User: The target is a putative hemerythrin from Terasakiella.

Target sequence: MSFKWQESMSVGISVVDDDHKKLIAMIEQFRGLVDTLNEKSEKEAAIELDQVFYLLHDFTKTHFRREEMIMKALKYPDVKRHVVLHQELIKQLMTAYGKFKEERTKGNLQGPINELATLLNQWIVNHILQEDLQLKRMKKPTA

Starting minibinder: DDEDEEERIERLARRFREAFDEGVERIVEEVGGDDIDRVFERLIRYFVERRGIDDIDDDAEDVLYLRFVRLWDRFRRRRRRRR

Predicted starting complex, target first:
């Protein structure tokens, strides 16, 4: 269930690896809050979730900007497709969070927040393991 | 023209390395060490001001950022070894 950074996930670029470690930590913090929702008042839980989510959103945008600069400098093939994937992930995250906030005003927390946690896990797996590992191949110039 | 532009950027990257070597330790202390983007921003300002470079276009900035990240990796590794 929980996702931990492993050395096999390294792309060989420390700023990207550090960002990935922090993204994993922030997603696990969010999941930890979800797991303890019933131990807090709804108001207290909502404040903490909003706080972690906005930090995650802001950090994700910053990480994507750094990654895009690196990809352009490396002349990574299909940078434009990768930029579009980043934009779509941000939109998906904001849409899922908006749905959560709307359902929260109706007293419905568990279903929508579990959907958001699932989206974050799927996003981190696809982004780190499938897309960003391609950067590892760019360390050696190819003809 | 692409070869001229690539060579211009490579010359900038070499001179940027000199600016990094001269200023990174002081700038890291000023920033607090963990905000890599703030270190890069201040190092670029130092590079521009000290070398009289009028403007760095987007393509050059991307290449300088990658160069900075690689220098930063080596810098951090050297600091860990001293401990």

Reply: Every structure and every gain, loss or neutral effect described here is computed, not measured.

User: Is binding worse or better with D62S+Y65F?

Reply: Predicted to be far better, so this mutant becomes the incumbent. In binder helix 3, D62 lies against target K72, whereas S62 meets target M69. F65 keeps the tyrosine's contacts with target R66, M69 and I70. Shedding a charge and the ring's hydroxyl may suit this largely nonpolar patch, though neither replacement is tested alone.

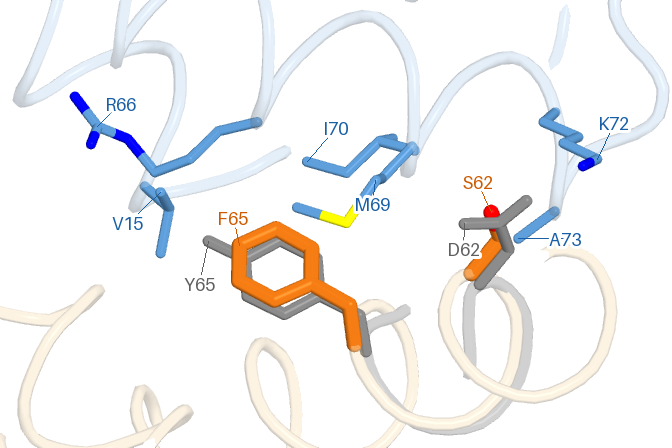
D62S+Y65F near target R66, M69, I70 and K72, with old side chains gray, new ones orange and target residues blue. Throughout, dashed lines are the polar contacts of just the one model drawn; a bond that most other predictions lack is treated as absent in the text.

User: Gain, loss or no change from D58S+S62N+D73N?

Reply: A large predicted loss. In the incumbent's helix 3, D58 grazes target K72, S62 meets target M69, and D73 hydrogen-bonds to target S14. The mutant cannot be placed reliably, so the cause is unclear.

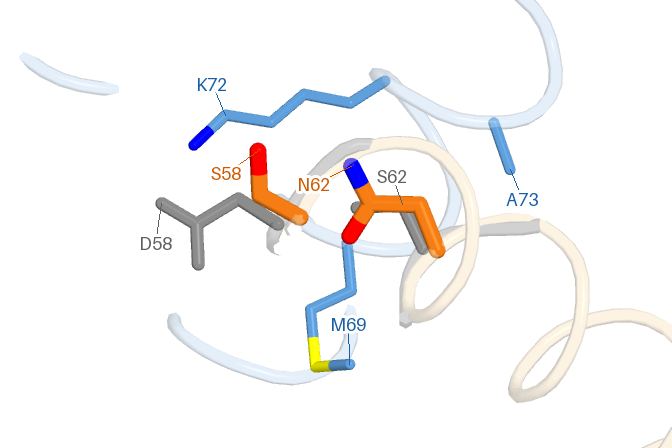
D58S+S62N near target M69, K72 and A73.

User: Does D59Q+E61Y+S62W improve affinity?

Reply: No, predicted affinity drops sharply. Binder D59 brushes target K72, while E61 and S62 rest against target M69. Two aromatic rings may crowd that spot, but there is no dependable pose to confirm it.

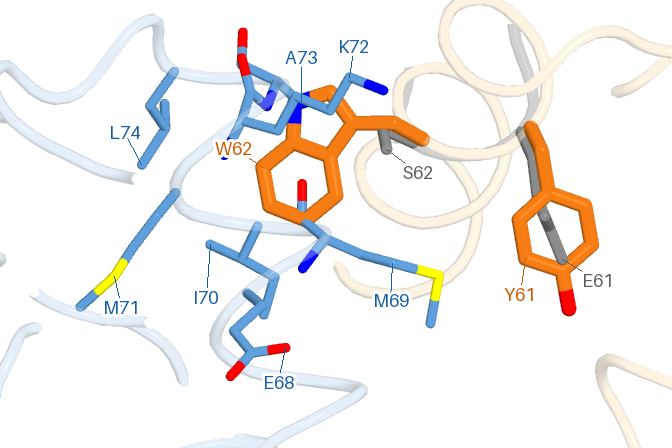
E61Y+S62W laid onto the earlier design's pose, near target M69 and K72.

User: D37W+D58Q+S62W: good idea or bad idea for binding?

Reply: Bad idea; computed binding falls steeply, and the pose is uncertain. D37 in binder helix 2 forms a salt bridge with target R66, which tryptophan cannot do. Bulk at binder position 62 may also hurt, while D58 has only a marginal contact to lose.

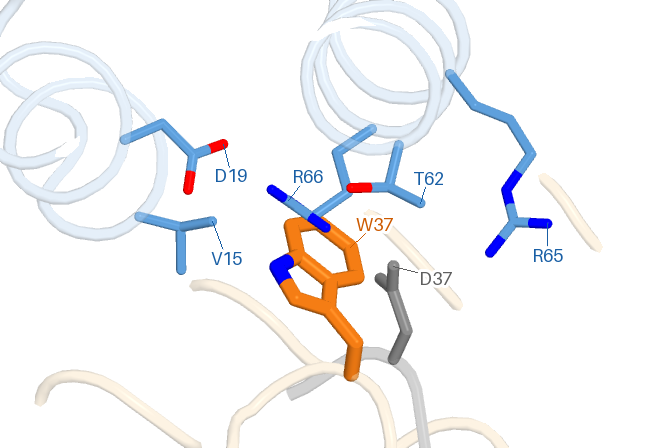
D37W laid onto the earlier design's pose, near target R65 and R66.

User: What does E30A+V69A+R70Q do to the strength of the complex?

Reply: Strengthens it in the prediction, making this the incumbent. In helix 3, R70 only skims target L74, but Q70 hydrogen-bonds to the backbone of target P141 and lies against A143. Binder L66 also gains P141. A69 retains the contact with target V15, and position 30 in helix 1 has no lasting contact. Engaging the target's terminal loop plausibly helps, though the credit cannot be divided.

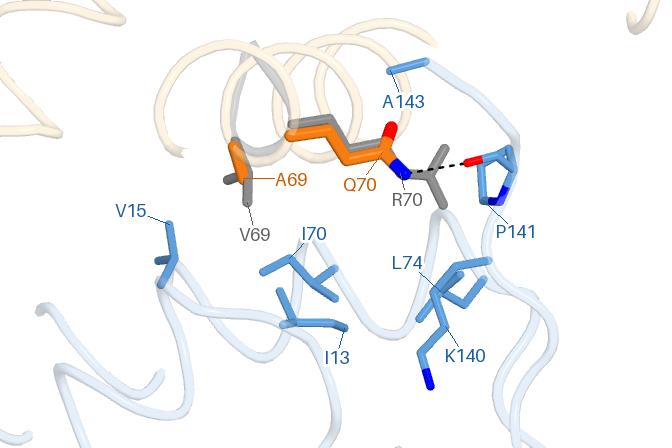
V69A+R70Q near target V15, L74, P141 and A143.

User: How does F65Y+L66V change affinity?

Reply: It is expected to lower it greatly, and no trustworthy pose emerges. Binder F65 covers target R66, M69 and I70, while L66 reaches target I70, A73, L74 and P141. An added hydroxyl and a shorter, beta-branched side chain may fit this hydrophobic surface poorly.

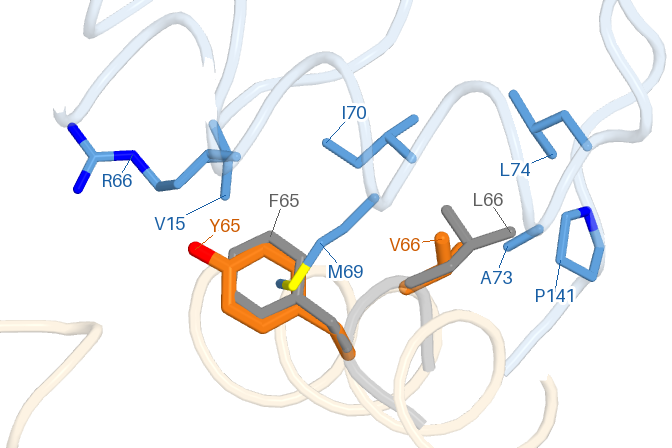
F65Y+L66V near target M69, I70, A73 and L74.

User: Is binding worse or better with I36V+R51E+V63A?

Reply: Better, as modelled, and all three carry forward. In helix 2, V36 touches target V15 and R66 more lightly than isoleucine does, and position 51 has no stable contact either way. In helix 3, A63 eases away from target A73, and L66 loses target I70. These thinner contacts do not explain the gain.

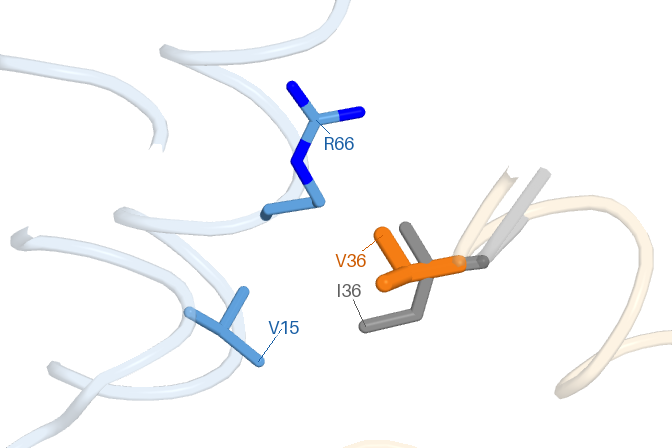
I36V near target V15 and R66.

User: Gain, loss or no change from R17L+L66T+D73Q?

Reply: A large computed loss, with no reliable placement. R17 in helix 1 just grazes target A143, so the likelier causes are a polar threonine facing target A73, L74 and P141, or disruption of binder D73's hydrogen bond to target S14.

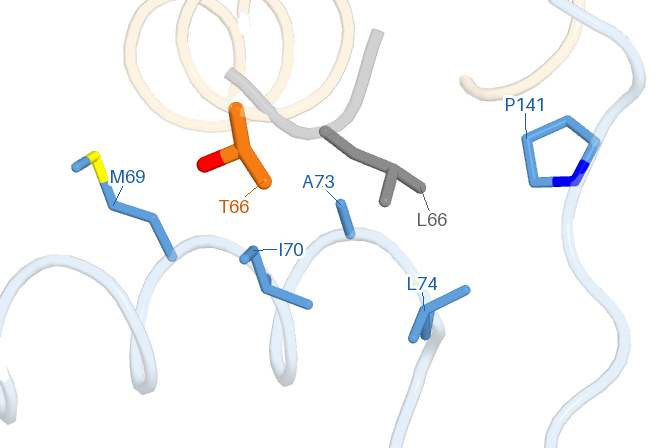
L66T laid onto the earlier design's pose, near target A73, L74 and P141.

User: Does D2E+R78E improve affinity?

Reply: No, predicted affinity is about steady, and the incumbent stays. These positions lie near the binder's two ends and hold no lasting target contact before or after, which may be why even a charge reversal is tolerated.

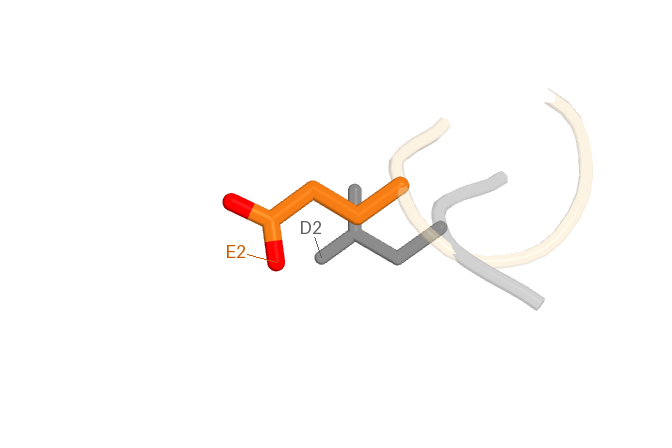
D2E, with no target residue close enough to draw.

User: E3G+D4E: good idea or bad idea?

Reply: Neither, really. Modelled binding holds, and the pair is not kept. Both sit at the start of helix 1, where neither old nor new residues engage the target.

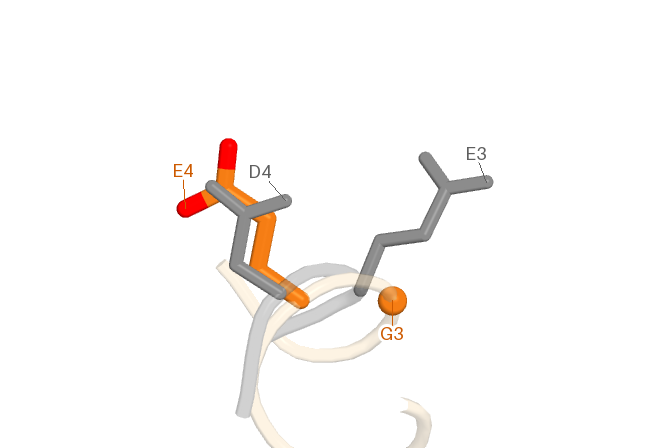
E3G+D4E, with no target residue within drawing range.

User: What does R17Q+A63V+L66F do to the complex?

Reply: Weakens it, by the prediction. V63 presses closer to target A73, and F66 trades target P141 for I70. Binder Q70 loses target P141 and A143, position 17 loses its faint touch on A143, and binder D37 stops packing against target R66. The larger ring may dislodge the terminal loop.

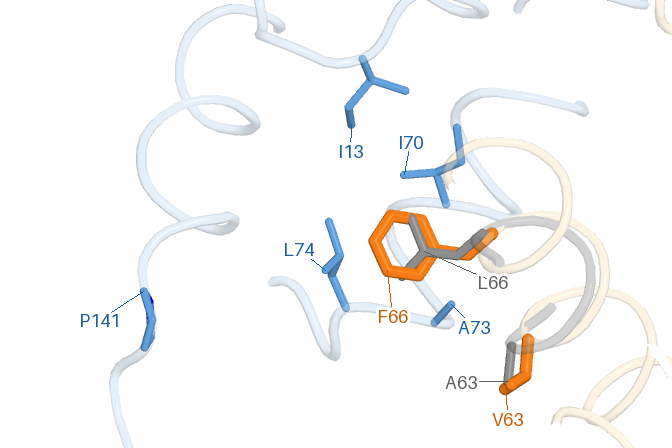
A63V+L66F near target I70, A73, L74 and P141.

User: How does F20N+W72L change affinity?

Reply: It is predicted to lower it greatly. F20 in helix 1 has no stable target contact, and position 72 in helix 3 only brushes target V15 either way. Yet binder Q70 loses the terminal loop, and D73 swaps packing against target S14 for a hydrogen bond to its backbone. The two aromatics may support the binder's own fold.

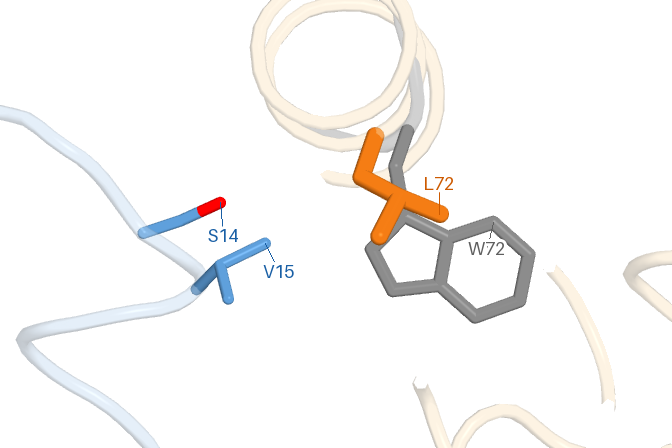
W72L near target S14 and V15.

User: Is binding worse or better with S62T+A63L?

Reply: Far worse in the prediction, without a dependable pose. Binder S62 fits against target M69 and K72, and A63 skims target A73. Both replacements add bulk, perhaps more than this stretch of helix 3 accommodates.

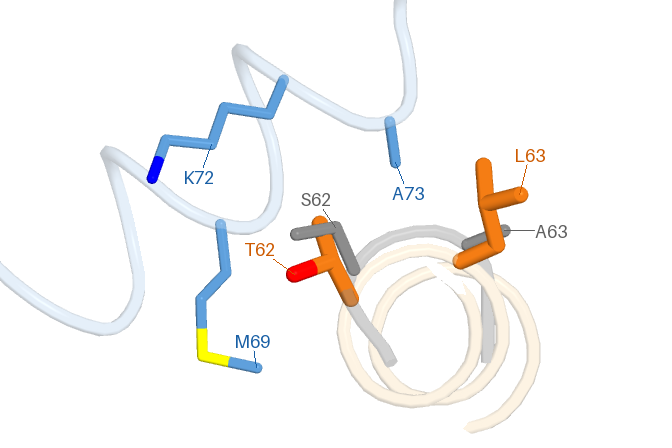
S62T+A63L near target M69, K72 and A73.

User: Gain, loss or no change from S62A+L66S+R67E?

Reply: A large predicted loss. A62 keeps serine's contacts, but S66 scarcely reaches target I70, A73 and L74 and misses P141. Next along helix 3, E67 loses target A143. Binder Q70 also releases the loop and D37 loses packing against target R66, although W72 settles onto target V15. Losing leucine's nonpolar bulk and the loop contacts is a plausible cause.

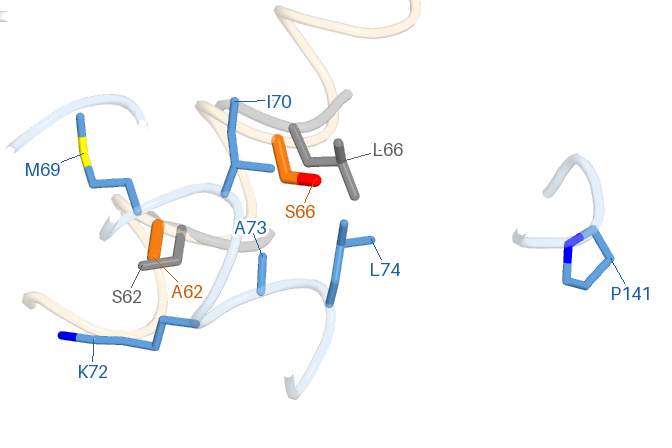
S62A+L66S near target M69, K72, A73 and L74.

User: Does L66I+R67H+Q70E improve affinity?

Reply: No, computed affinity drops steeply, and the placement is uncertain. All three incumbent residues touch the target's terminal loop at P141 or A143. Isoleucine branches differently from leucine, and glutamate lacks glutamine's hydrogen-bond donor, so either could loosen that hold.

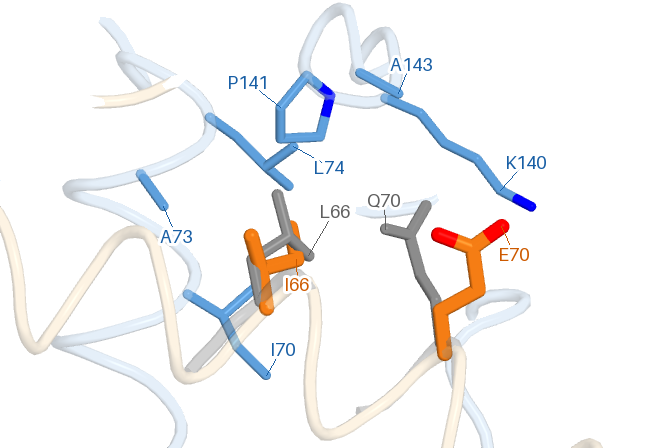
L66I+Q70E near target L74, P141 and A143.

User: D58E+F65Y+D73N: good idea or bad idea?

Reply: Bad idea; predicted binding falls sharply. E58 gains a salt bridge to target K72 and binder R67 reaches target P141, but Y65 loses the contact F65 now has with target V15, and N73 loses the hydrogen bond to target S14. Those losses apparently outweigh the additions.

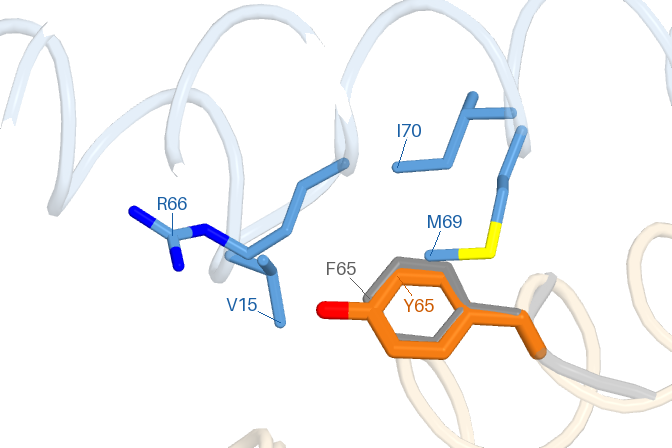
F65Y near target V15, R66, M69 and I70.

User: What does D37E+D73N+R76K do to the complex?

Reply: Weakens it, as modelled. E37 keeps the salt bridges to target R65 and R66 and adds a contact with T62. In helix 3, N73 still hydrogen-bonds to target S14, and K76 still pairs with target D18. The contacts leave the decline unexplained.

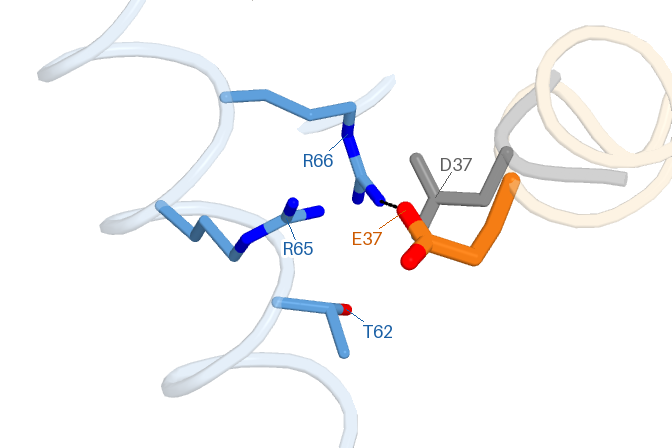
D37E near target T62, R65 and R66.

User: How does V36T+F65A+L66R change affinity?

Reply: It is expected to lower it greatly, and no reliable pose results. Binder V36 makes only glancing contacts, but F65 and L66 cover the target's hydrophobic patch. Removing the ring and placing a charge beside it probably undermines that packing.

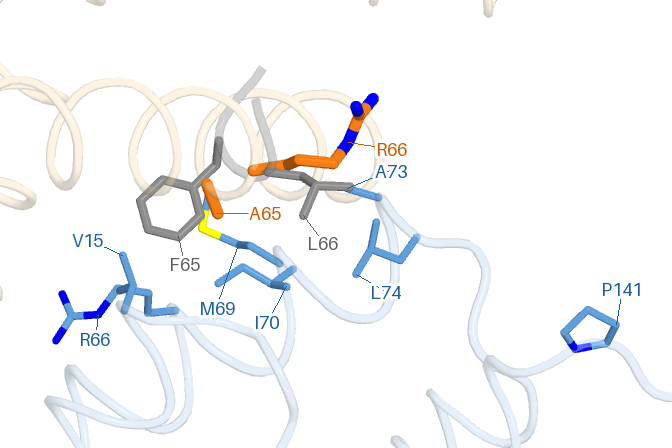
F65A+L66R near target V15, M69, I70 and L74.

User: Is binding worse or better with D59Q+R76N?

Reply: Neither; predicted binding is about unchanged, and the incumbent stays. Helix 3 loses two salt bridges, from D59 to target K72 and from R76 to target D18. They may add little because water competes for charges at the interface's rim.

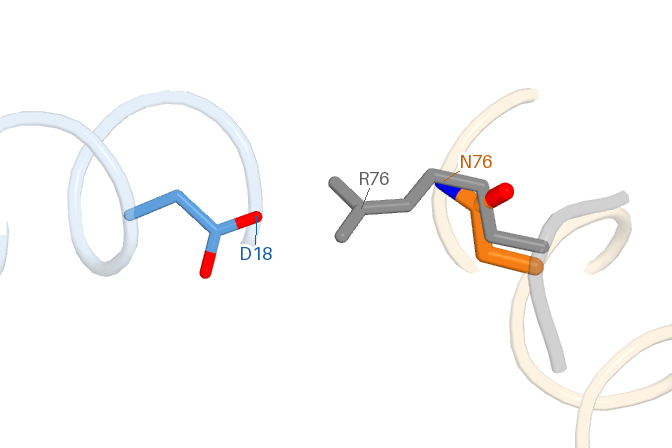
R76N near target D18.

User: Which design is best overall, and what does this target want?

Reply: The best carries E30A+I36V+R51E+D62S+V63A+Y65F+V69A+R70Q. It is predicted to bind far better than the start, with a confidently modelled interface.

Its sequence: DDEDEEERIERLARRFREAFDEGVERIVEAVGGDDVDRVFERLIRYFVEREGIDDIDDDAESALFLRFAQLWDRFRRRRRRRR

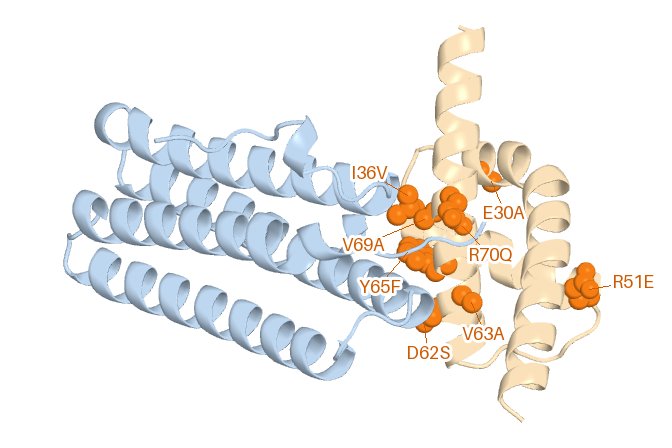
The whole final complex, with the target pale blue, the binder pale orange and side chains that differ from the start as orange spheres.

The predictions favor a hydrophobic center on binder helix 3: phenylalanine at 65 against target V15, R66, M69 and I70, and leucine at 66 against target A73, L74 and P141. Small residues surround it, with serine at 62 and alanine at 63 and 69.

Farther out, they favor a hydrogen-bond donor, Q70, for the backbone of target P141, with binder R67 beside target A143. Aspartate suits binder position 73, facing target S14, and position 37, facing target R65 and R66. The salt bridges from binder D59 and R76 appear dispensable.

Because the replacements come in groups, each preference is an inference. With that caution, the predictions favor keeping binder F20 and W72 and avoiding bulk at 62 and 63, tyrosine or alanine at 65, substitutes for L66, and changes that release the target's terminal loop.